The target is a pyridoxamine kinase/phosphomethylpyrimidine kinase domain-containing protein from Halomonadaceae.

Target sequence: MRQPLPPVVLVLAGHDPTGGAGLVADSEAIAACGGWAVTIPTALTVQNCHNVTRVIPVDPTVMRQMAEVLSEMQVAAIKIGLLADEATLRAAEQIIRRFPGVPVVADPVFGRAELSYPHPRYVNYLLIVYYHLWIS

Starting binder sequence: QTFEEFIRRVLKNEEARDIFLQLFQRLLVVFEKAEKGEADKREVKELARRVAKELRRYYRSGKISENEYGFIFLFLITFIAKIMKQVRSERFQ

A model of the two together, with the target as the first chain:
């Protein structure tokens, strides 16, 4: 008997209207890897591939209500992108605490400076389990 | 801390680290192609599918633990998203 392993990945990130980053990009990557993305938006952004001109935080109460809807799901991993302000940061923190032991990456965008010299693998991946290491 | 030290702390099993590095090397090859404008989204999705399938097989066979599987899978997602972003920016030019 084969056990299905479509890992559920919770994404807390902003909406990028171009689909180049954020909720949509992460969902596409998760699906490509055979995972199932569930999402909680943290911000609406007005941006293109080069510039962000506006960041509108999502109501942290709504973020927490979305997390409650998802609370029965067995989450295998959490990916955190843009957090718009302190209120959304605190809401994300509260949400993460509902999934103890789940690996978390808070991945601020890897800058091109970090990748322009044969990028040292350690720089790119010091942030992958940032939350997990932090609480240990 | 160095990347090696970090990976050793997260993936304490040597076999899990070897599996991780093997899979990661394959992602790096495609990432470098994407930086040169020589990769497309279909190629990246196929790589993602193959690597994720291999990782699942290691987990199901007991070679890696559930925690190790979760960490490596999260890494795959993150890096695949980065590769797709690289490919996507070429299309907008």
């Amino acid at each position: 008997m084969r056990q299905p392993l479509p890992p559920v990945v919770l994404v807390l990130a902003g909406h990028d209207p171009t689909g180049g980053a954020g909720l949509v990009a992460d969902s596409e990557a998760i699906a490509a890897c055979g995972g199932w993305a569930v999402t909680i938006p943290t911000a609406l952004t007005v941006q293109n591939c080069h510039n962000v001109t506006r960041v509108i935080p999502v109501d942290p109460t709504v973020m927490r209500q979305m997390a409650e809807v998802l609370s029965e799901m067995q989450v295998a991993a959490i990916k955190i992108g843009l957090l718009a302000d302190e209120a959304t940061l605190r809401a994300a923190e509260q949400i993460i605490r509902r999934f103890p032991g789940v690996p978390v990456v808070a991945d601020p965008v890897f800058g091109r400076a970090e990748l322009s010299y044969p990028h040292p693998r350690y720089v790119n991946y010091l942030l992958i389990v940032y939350y997990h290491l932090w609480i240990s | 801390q160095t990347f090696e030290e970090f990976i050793r702390r997260v993936l304490k099993n040597e076999e899990a680290r070897d599996i991780f590095l093997q899979l990661f090397q394959r992602l790096l090859v495609v990432f470098e192609k994407a930086e040169k404008g020589e990769a497309d989204k279909r190629e990246v999705k196929e790589l993602a599918r193959r690597v994720a399938k291999e990782l699942r097989r290691y987990y199901r066979s007991g070679k890696i633990s559930e925690n190790e599987y979760g960490f490596i899978f999260l890494f795959l997602i993150t890096f695949i998203a980065k590769i797709m972003k690289q490919v996507r920016s070429e299309r907008f030019q």

Every structure and binding outcome here comes from modelling the binder with its target, and none has been measured.

## Mutant 1: A48Y and G70W

How would A48Y and G70W change the starting binder's interaction with the target?

Prediction: They would weaken it greatly.

The binder's Ala48, in helix 3, rests against target Ala32 and Cys33, while Gly70, in helix 4, grazes target Pro103. The mutant yields no reliable pose, so there are no new contacts to inspect. Tyrosine may overfill the space at 48, but either substitution could be responsible. The starting binder remains the template, the best design so far on which each mutant is built.

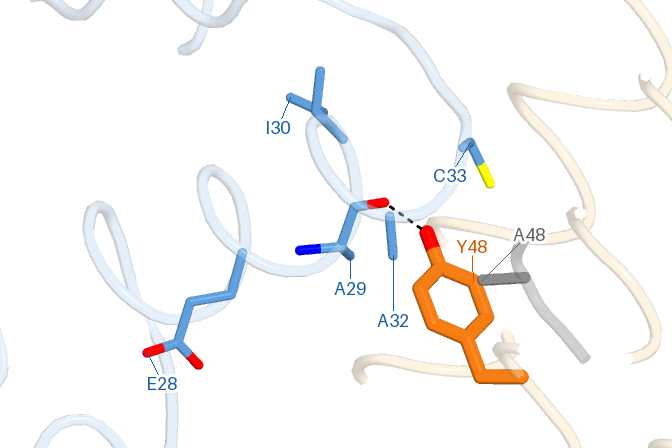
A48Y near target Ala32 and Cys33, with the old side chain gray, the new one orange and target residues blue. Dashes in these pictures mark polar contacts in a single prediction; the text goes by what most predictions agree on, which may be fewer bonds.

## Mutant 2: K85G and S89R

Assuming the K85G/S89R mutant were built, would it bind better than the template?

Prediction: Most likely, yes.

In helix 4, Ser89 has no steady partner, whereas the longer Arg89 reaches target Cys49. Lys85 only brushes target Gly20 and Val109, so glycine gives up little. The added reach may outweigh the contacts lost as the binder shifts, including Lys45's salt bridge to target Glu28. Both substitutions join the template.

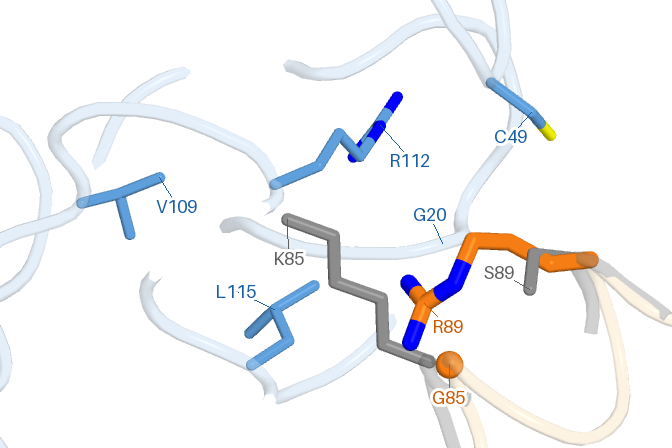
S89R and K85G with target Gly20, Cys49 and Val109.

## Mutant 3: R60W and F79M

Do R60W and F79M weaken binding?

Prediction: No, binding looks unaffected.

Arg60, in helix 3, has no lasting target contact, while Trp60 lies against target Met1 and Pro4. Neither residue at 79 engages the target. The binder's Lys45 regains its bridge to target Glu28 but leaves Ala32. Packing against a chain end, which is often mobile, may be worth little. Neither substitution is kept.

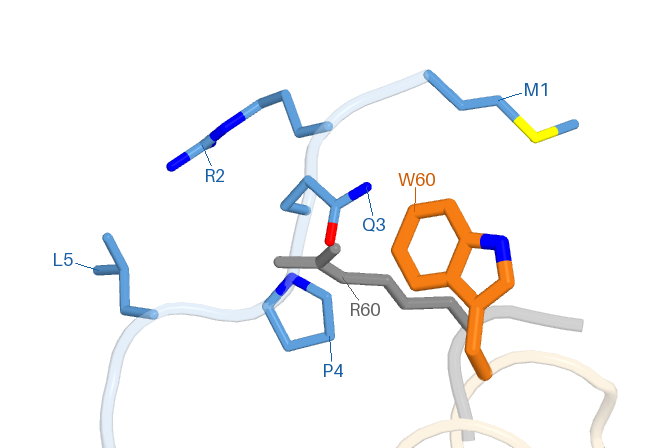
R60W beside target residues Met1 to Leu5.

## Mutant 4: A52K and R56K

Do A52K and R56K leave the binder's affinity intact?

Prediction: No, affinity drops sharply.

In helix 3, Ala52 sits against target Cys33, and Arg56 hydrogen-bonds to that residue's backbone while touching target Leu5. The mutant cannot be placed with confidence. A long, charged lysine may fit poorly at 52, and lysine at 56 may not reproduce the bond made by arginine's guanidinium group. The template stands.

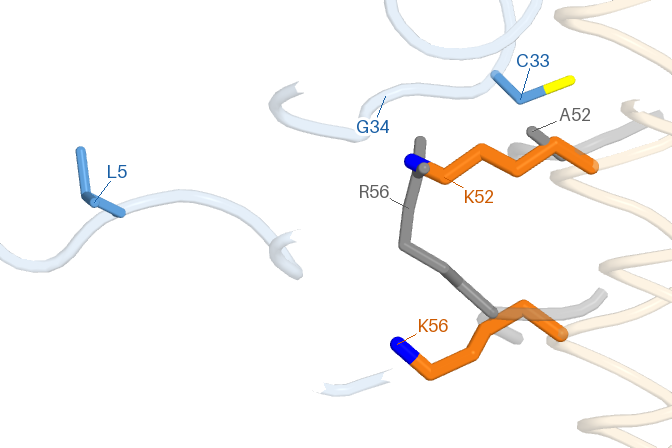
A52K and R56K with target Leu5, Cys33 and Gly34.

## Mutant 5: A81S and M84I

How would you characterise the impact of A81S and M84I on the bound state?

Prediction: The bound state is stabilised.

Ala81, in helix 4, only skims target Ala25, Asp26 and Ala29. Serine adds a hydroxyl that hydrogen-bonds to both the side chain and backbone of Asp26. Ile84 keeps methionine's packing against target Glu28 and Ala29, and the binder's Lys45 recovers its bridge to Glu28. A small polar partner for Asp26 is a plausible source of the gain, though it is not tested alone. Both substitutions are carried forward.

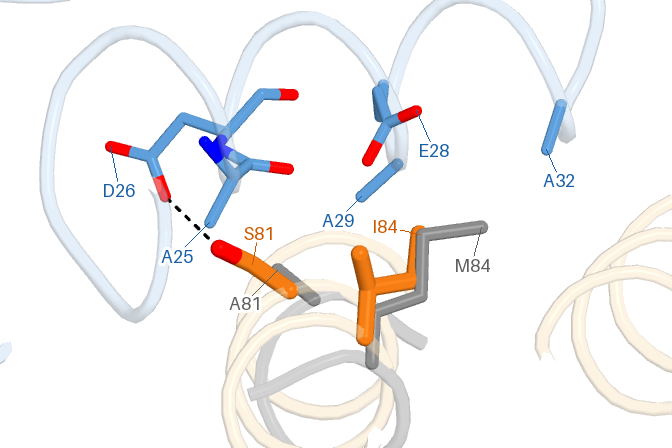
A81S and M84I with target Asp26, Glu28 and Ala29.

## Mutant 6: E66F, N67H and Y69F

What would E66F, N67H and Y69F do to the interaction with the target?

Prediction: They would weaken it substantially.

At this end of helix 4, Glu66 grazes target Met1, Tyr69 leans on it, and Asn67 has no stable partner. In the shifted mutant, Phe66 meets target Ala76, Phe69 meets Pro7, and His67 touches Trp134 and hydrogen-bonds to the Gly101 backbone. The binder's Thr78 loses target Asp107, but the contacts do not explain so large a decline. The template is unchanged.

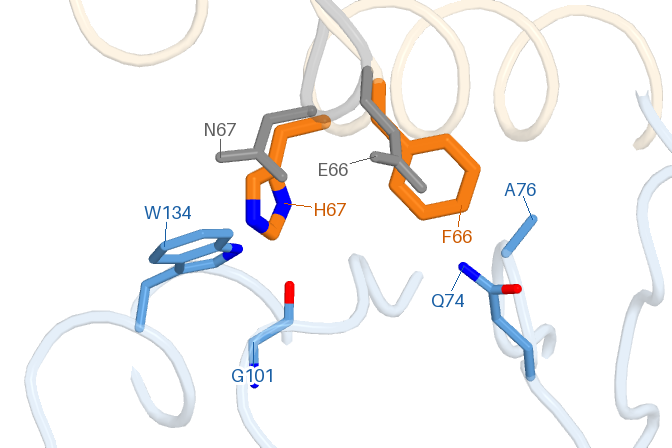
N67H and E66F near target Ala76, Gly101 and Trp134, with the old binder laid onto the new pose.

## Mutant 7: N67Y, G70Y and F71L

If built, would the N67Y/G70Y/F71L mutant beat the template at binding the target?

Prediction: Yes, it probably would.

The original residues, all in helix 4, make almost no target contact. Their replacements all gather around target Pro103, and Tyr70 also covers Pro7 and Ala76. As the pose adjusts, the binder's Phe73 gains target Pro7 and Val9, and Leu74 gains Ile78, although Arg89 loses a hydrogen bond to the Gly20 backbone. Aromatic rings and leucine suit proline's nonpolar ring, so the group probably extends the hydrophobic interface. All three enter the template.

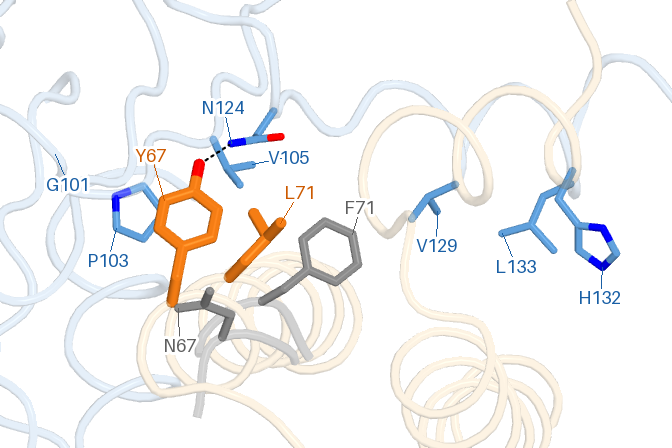
N67Y and F71L near target Gly101, Pro103 and Val105.

## Mutant 8: E35M, K41F and K45L

Does combining E35M, K41F and K45L weaken binding?

Prediction: No, binding appears about the same.

Lys41 and Lys45, in helix 3, both form salt bridges with target Glu28. Phe41 loses touch with the target, and Leu45 merely grazes Ala32. In helix 2, Met35 reaches target Pro118, where Glu35 had no partner. Either the bridges contribute little, as is common near solvent, or the new packing offsets their loss. The mutant is set aside.

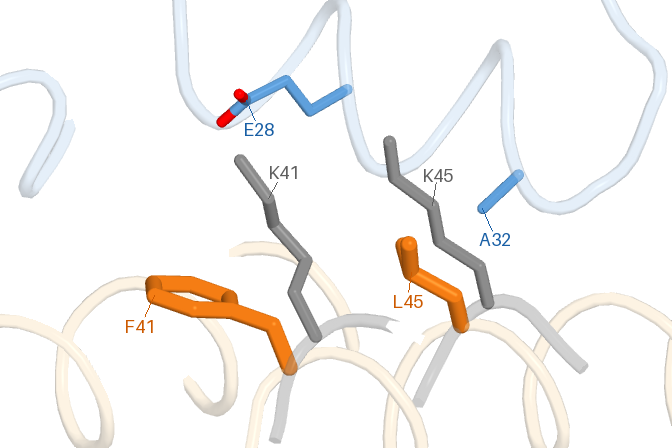
K41F and K45L with target Glu28 and Ala32.

## Mutant 9: K41R and F79Y

Is affinity preserved with K41R and F79Y?

Prediction: Yes, affinity is intact.

Arg41 keeps the positive charge and the salt bridge to target Glu28, though it loses lysine's packing there. Tyr79, like phenylalanine, finds no steady partner. These conservative substitutions seem to offer the target nothing new, and neither is adopted.

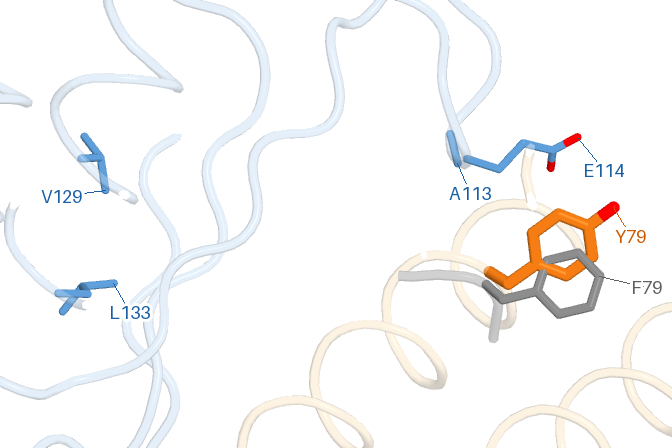
F79Y with target Ala113, Glu114, Val129 and Leu133.

## Mutant 10: L74W, T78L and F79Y

How do L74W, T78L and F79Y affect the bound state?

Prediction: The bound state is strongly destabilised.

Leu74, in helix 4, nestles among target Ala77 to Lys79 and Pro103 to Val105. Tryptophan keeps Ala77 and Val105 and adds Val9, but loses the rest. Thr78 rests on target Lys79, which Leu78 hardly reaches, while Tyr79 picks up target Pro118. The binder's Tyr67 and Leu71 also leave Pro103. Since F79Y was tolerated in the previous mutant, extra bulk at 74 or 78 is the likelier cause. The template stays.

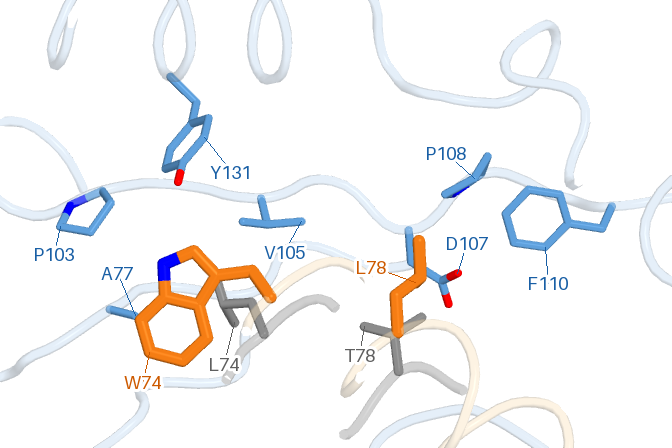
L74W and T78L with target Ala77, Pro103, Val105 and Asp107.

## Mutant 11: F6D and R88Q

How would F6D and R88Q alter the interaction with the target?

Prediction: They likely wouldn't change its strength.

Phe6, in helix 1, lies against target Tyr125 and Ile128, and aspartate gives up both. In helix 4, Arg88 bridges to target Glu28 and hydrogen-bonds to the backbone of Thr18 and Gly19. Gln88 loses the bridge but bonds to Thr18 and Gly20 and touches Cys49. This target loop seems to accept a neutral hydrogen-bond donor, which may compensate for the losses. Neither substitution is retained.

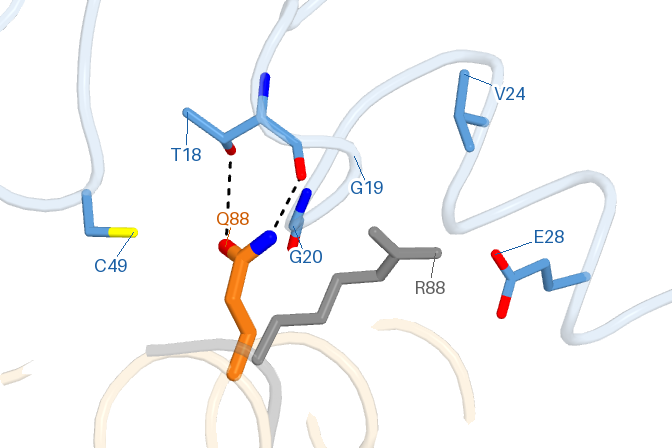
R88Q with target Thr18, Gly19, Gly20, Glu28 and Cys49.

## Mutant 12: T2M and Y59N

Would a binder carrying T2M and Y59N outperform the template?

Prediction: Probably not; it would fall far short.

Neither Thr2, in the opening loop, nor Tyr59, in helix 3, holds a target contact. Asn59 adds none, but Met2 settles on target Val104, Val105 and Ala106. The binder moves, and its Phe73, Ile77 and Ser81 lose packing against target Val9, Lys79 and Asp26, respectively. Methionine may disturb the seating of helix 4, or Tyr59 may support the binder's own fold. Both substitutions are dropped.

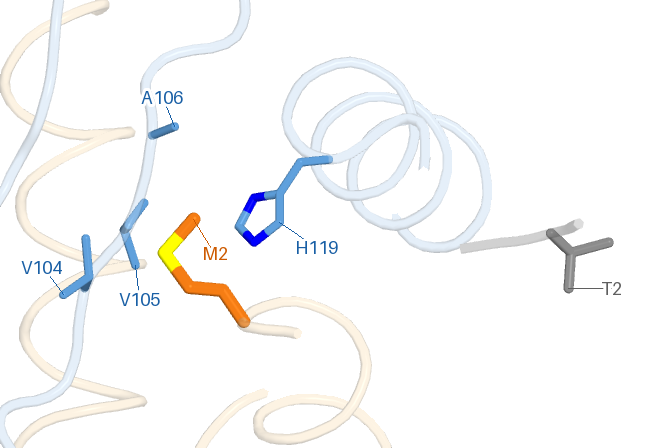
T2M near target Val104, Val105 and Ala106, with the old binder laid onto the new pose.

## Mutant 13: Q1V, L74Y and I80V

Do Q1V, L74Y and I80V loosen the binder's hold?

Prediction: Yes, considerably.

Tyr74 hydrogen-bonds to the backbone of target Ala76 but loses leucine's contacts with Ile78, Lys79 and Val104. The binder's Tyr67 leaves target Pro103, and Tyr70 leaves Ala76. The other changes look minor: Val1 gives up a faint touch on target Tyr125, and Val80 keeps Ala29 and adds Cys33. The resemblance to mutant 10 suggests that a large ring at 74 disrupts the surrounding packing. The template holds.

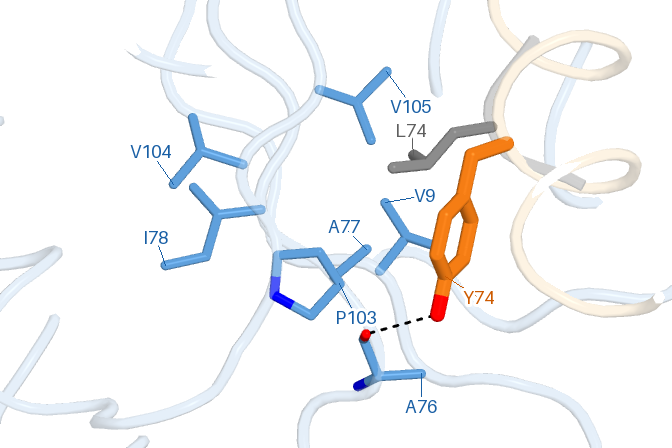
L74Y among target Ala76, Ala77, Ile78 and Pro103 to Val105.

## Mutant 14: L28Y, K45R and S81D

Do L28Y, K45R and S81D leave binding affinity intact?

Prediction: No, affinity drops.

Ser81's hydrogen bonds to target Asp26 disappear. Asp81 touches target Ala25 and puts a negative charge close to Asp26 and Asp107, making repulsion a likely explanation. Arg45 keeps the bridge to target Glu28 but loses lysine's packing, and binder position 28 stays off the interface. None of these is carried forward.

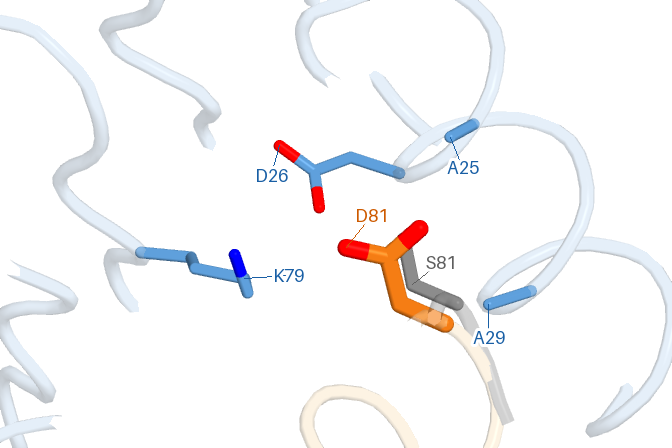
S81D with target Ala25, Asp26, Ala29 and Lys79.

## Mutant 15: Q1S, K41T and A52G

What impact do Q1S, K41T and A52G have on the bound state?

Prediction: Its stability is essentially unaltered.

Ser1 loses glutamine's light touch on target Tyr125, Thr41 abandons the bridge to Glu28, and Gly52 only brushes Cys33, where alanine packed. Lys41 again looks dispensable, and a smaller residue at 52 seems tolerable. The template is kept.

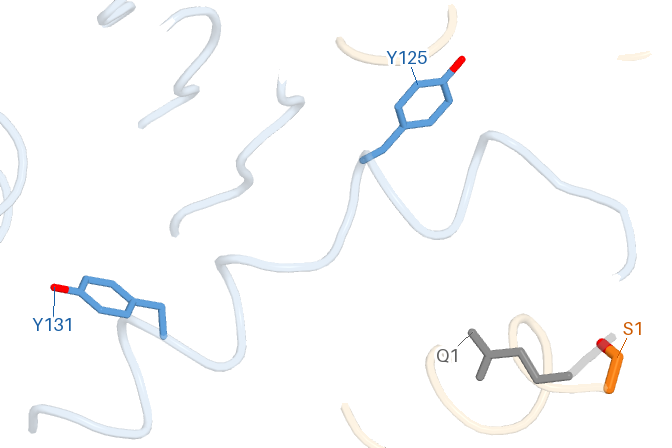
Q1S with target Tyr125 and Tyr131.

## Mutant 16: T2Y and R89F

How would T2Y and R89F change the interaction with the target?

Prediction: They would weaken it.

Phe89 keeps arginine's contact with target Cys49 and adds His50, while Tyr2 grazes His132, where threonine had no partner. The pose shifts, bringing some new packing along helix 4, but the binder's Leu74, Ile77 and Ser81 lose packing against target Ile78, Lys79 and Asp26, respectively. Those central contacts may matter more than the additions. Neither substitution is kept.

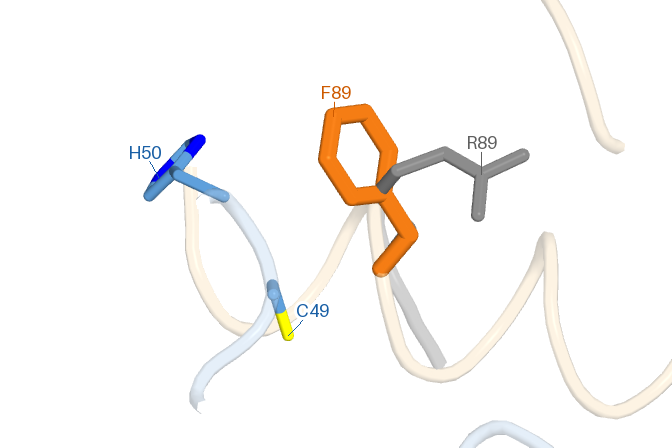
R89F with target Cys49 and His50.

## Mutant 17: A52F and F79K

Assuming the A52F/F79K mutant were made, would it bind more tightly than the template?

Prediction: Probably not; it would fall short.

Phe52 touches target Cys33 as alanine does, gaining no partner for its bulk, and Lys79 stays off the interface like phenylalanine. The binder shifts, and its Ile77 loses target Ala29 and Lys79. Crowding at 52 would fit the results with glycine and lysine there, although a charge at 79 could also unsettle the binder. The template is retained.

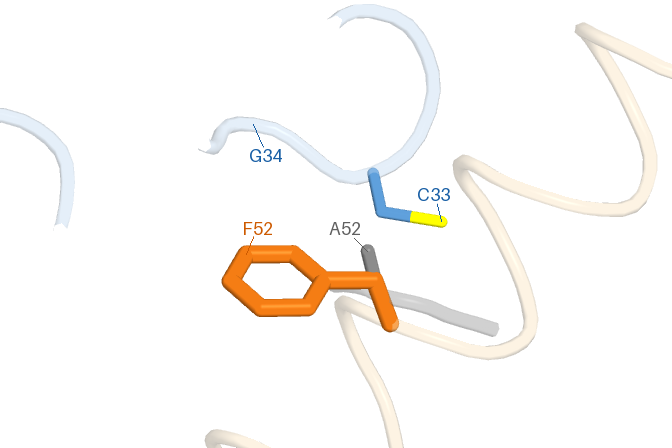
A52F beside target Cys33 and Gly34.

## The final design

The best design overall is mutant 7, which carries N67Y, G70Y, F71L, A81S, M84I, K85G and S89R. It has a confidently modelled interface and is predicted to bind far better than the starting binder.

Final sequence: QTFEEFIRRVLKNEEARDIFLQLFQRLLVVFEKAEKGEADKREVKELARRVAKELRRYYRSGKISEYEYYLIFLFLITFISKIIGQVRRERFQ

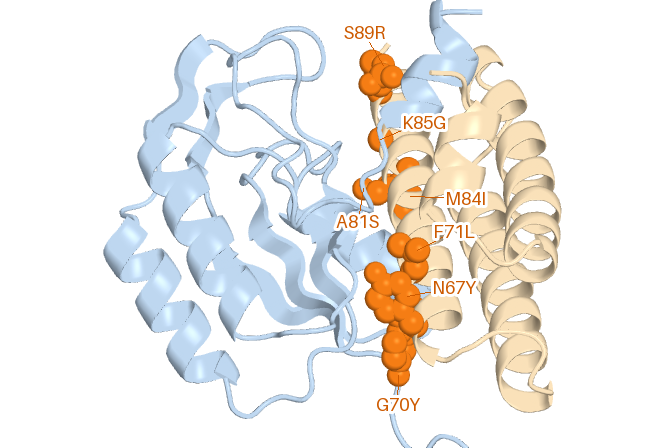
The final complex, with the target pale blue, the binder pale orange and side chains that differ from the start as orange spheres.

## What this target wants

The predictions favor an interface carried by binder helix 4, with the caveat that substitutions were always tested in groups. At one end, they favor Tyr67, Tyr70 and Leu71 around target Pro103. In the middle, Phe73, Leu74 and Ile77 supply nonpolar packing against the target's strands and the helix bearing Cys33. Further along, a small hydrogen-bonding residue at 81 suits target Asp26, Lys82 pairs with Asp107, a donor at 88 serves the Thr18 loop, and Arg89 reaches Cys49.

On helix 3, the models favor small residues at 48 and 52, facing target Ala32 and Cys33, with Arg56 bonding to the Cys33 backbone. The lysines facing target Glu28 appear replaceable.

The predictions argue against large rings at 74, a negative charge at 81, bulk at 48 or 52, and new peripheral contacts that come at the expense of helix 4's central packing.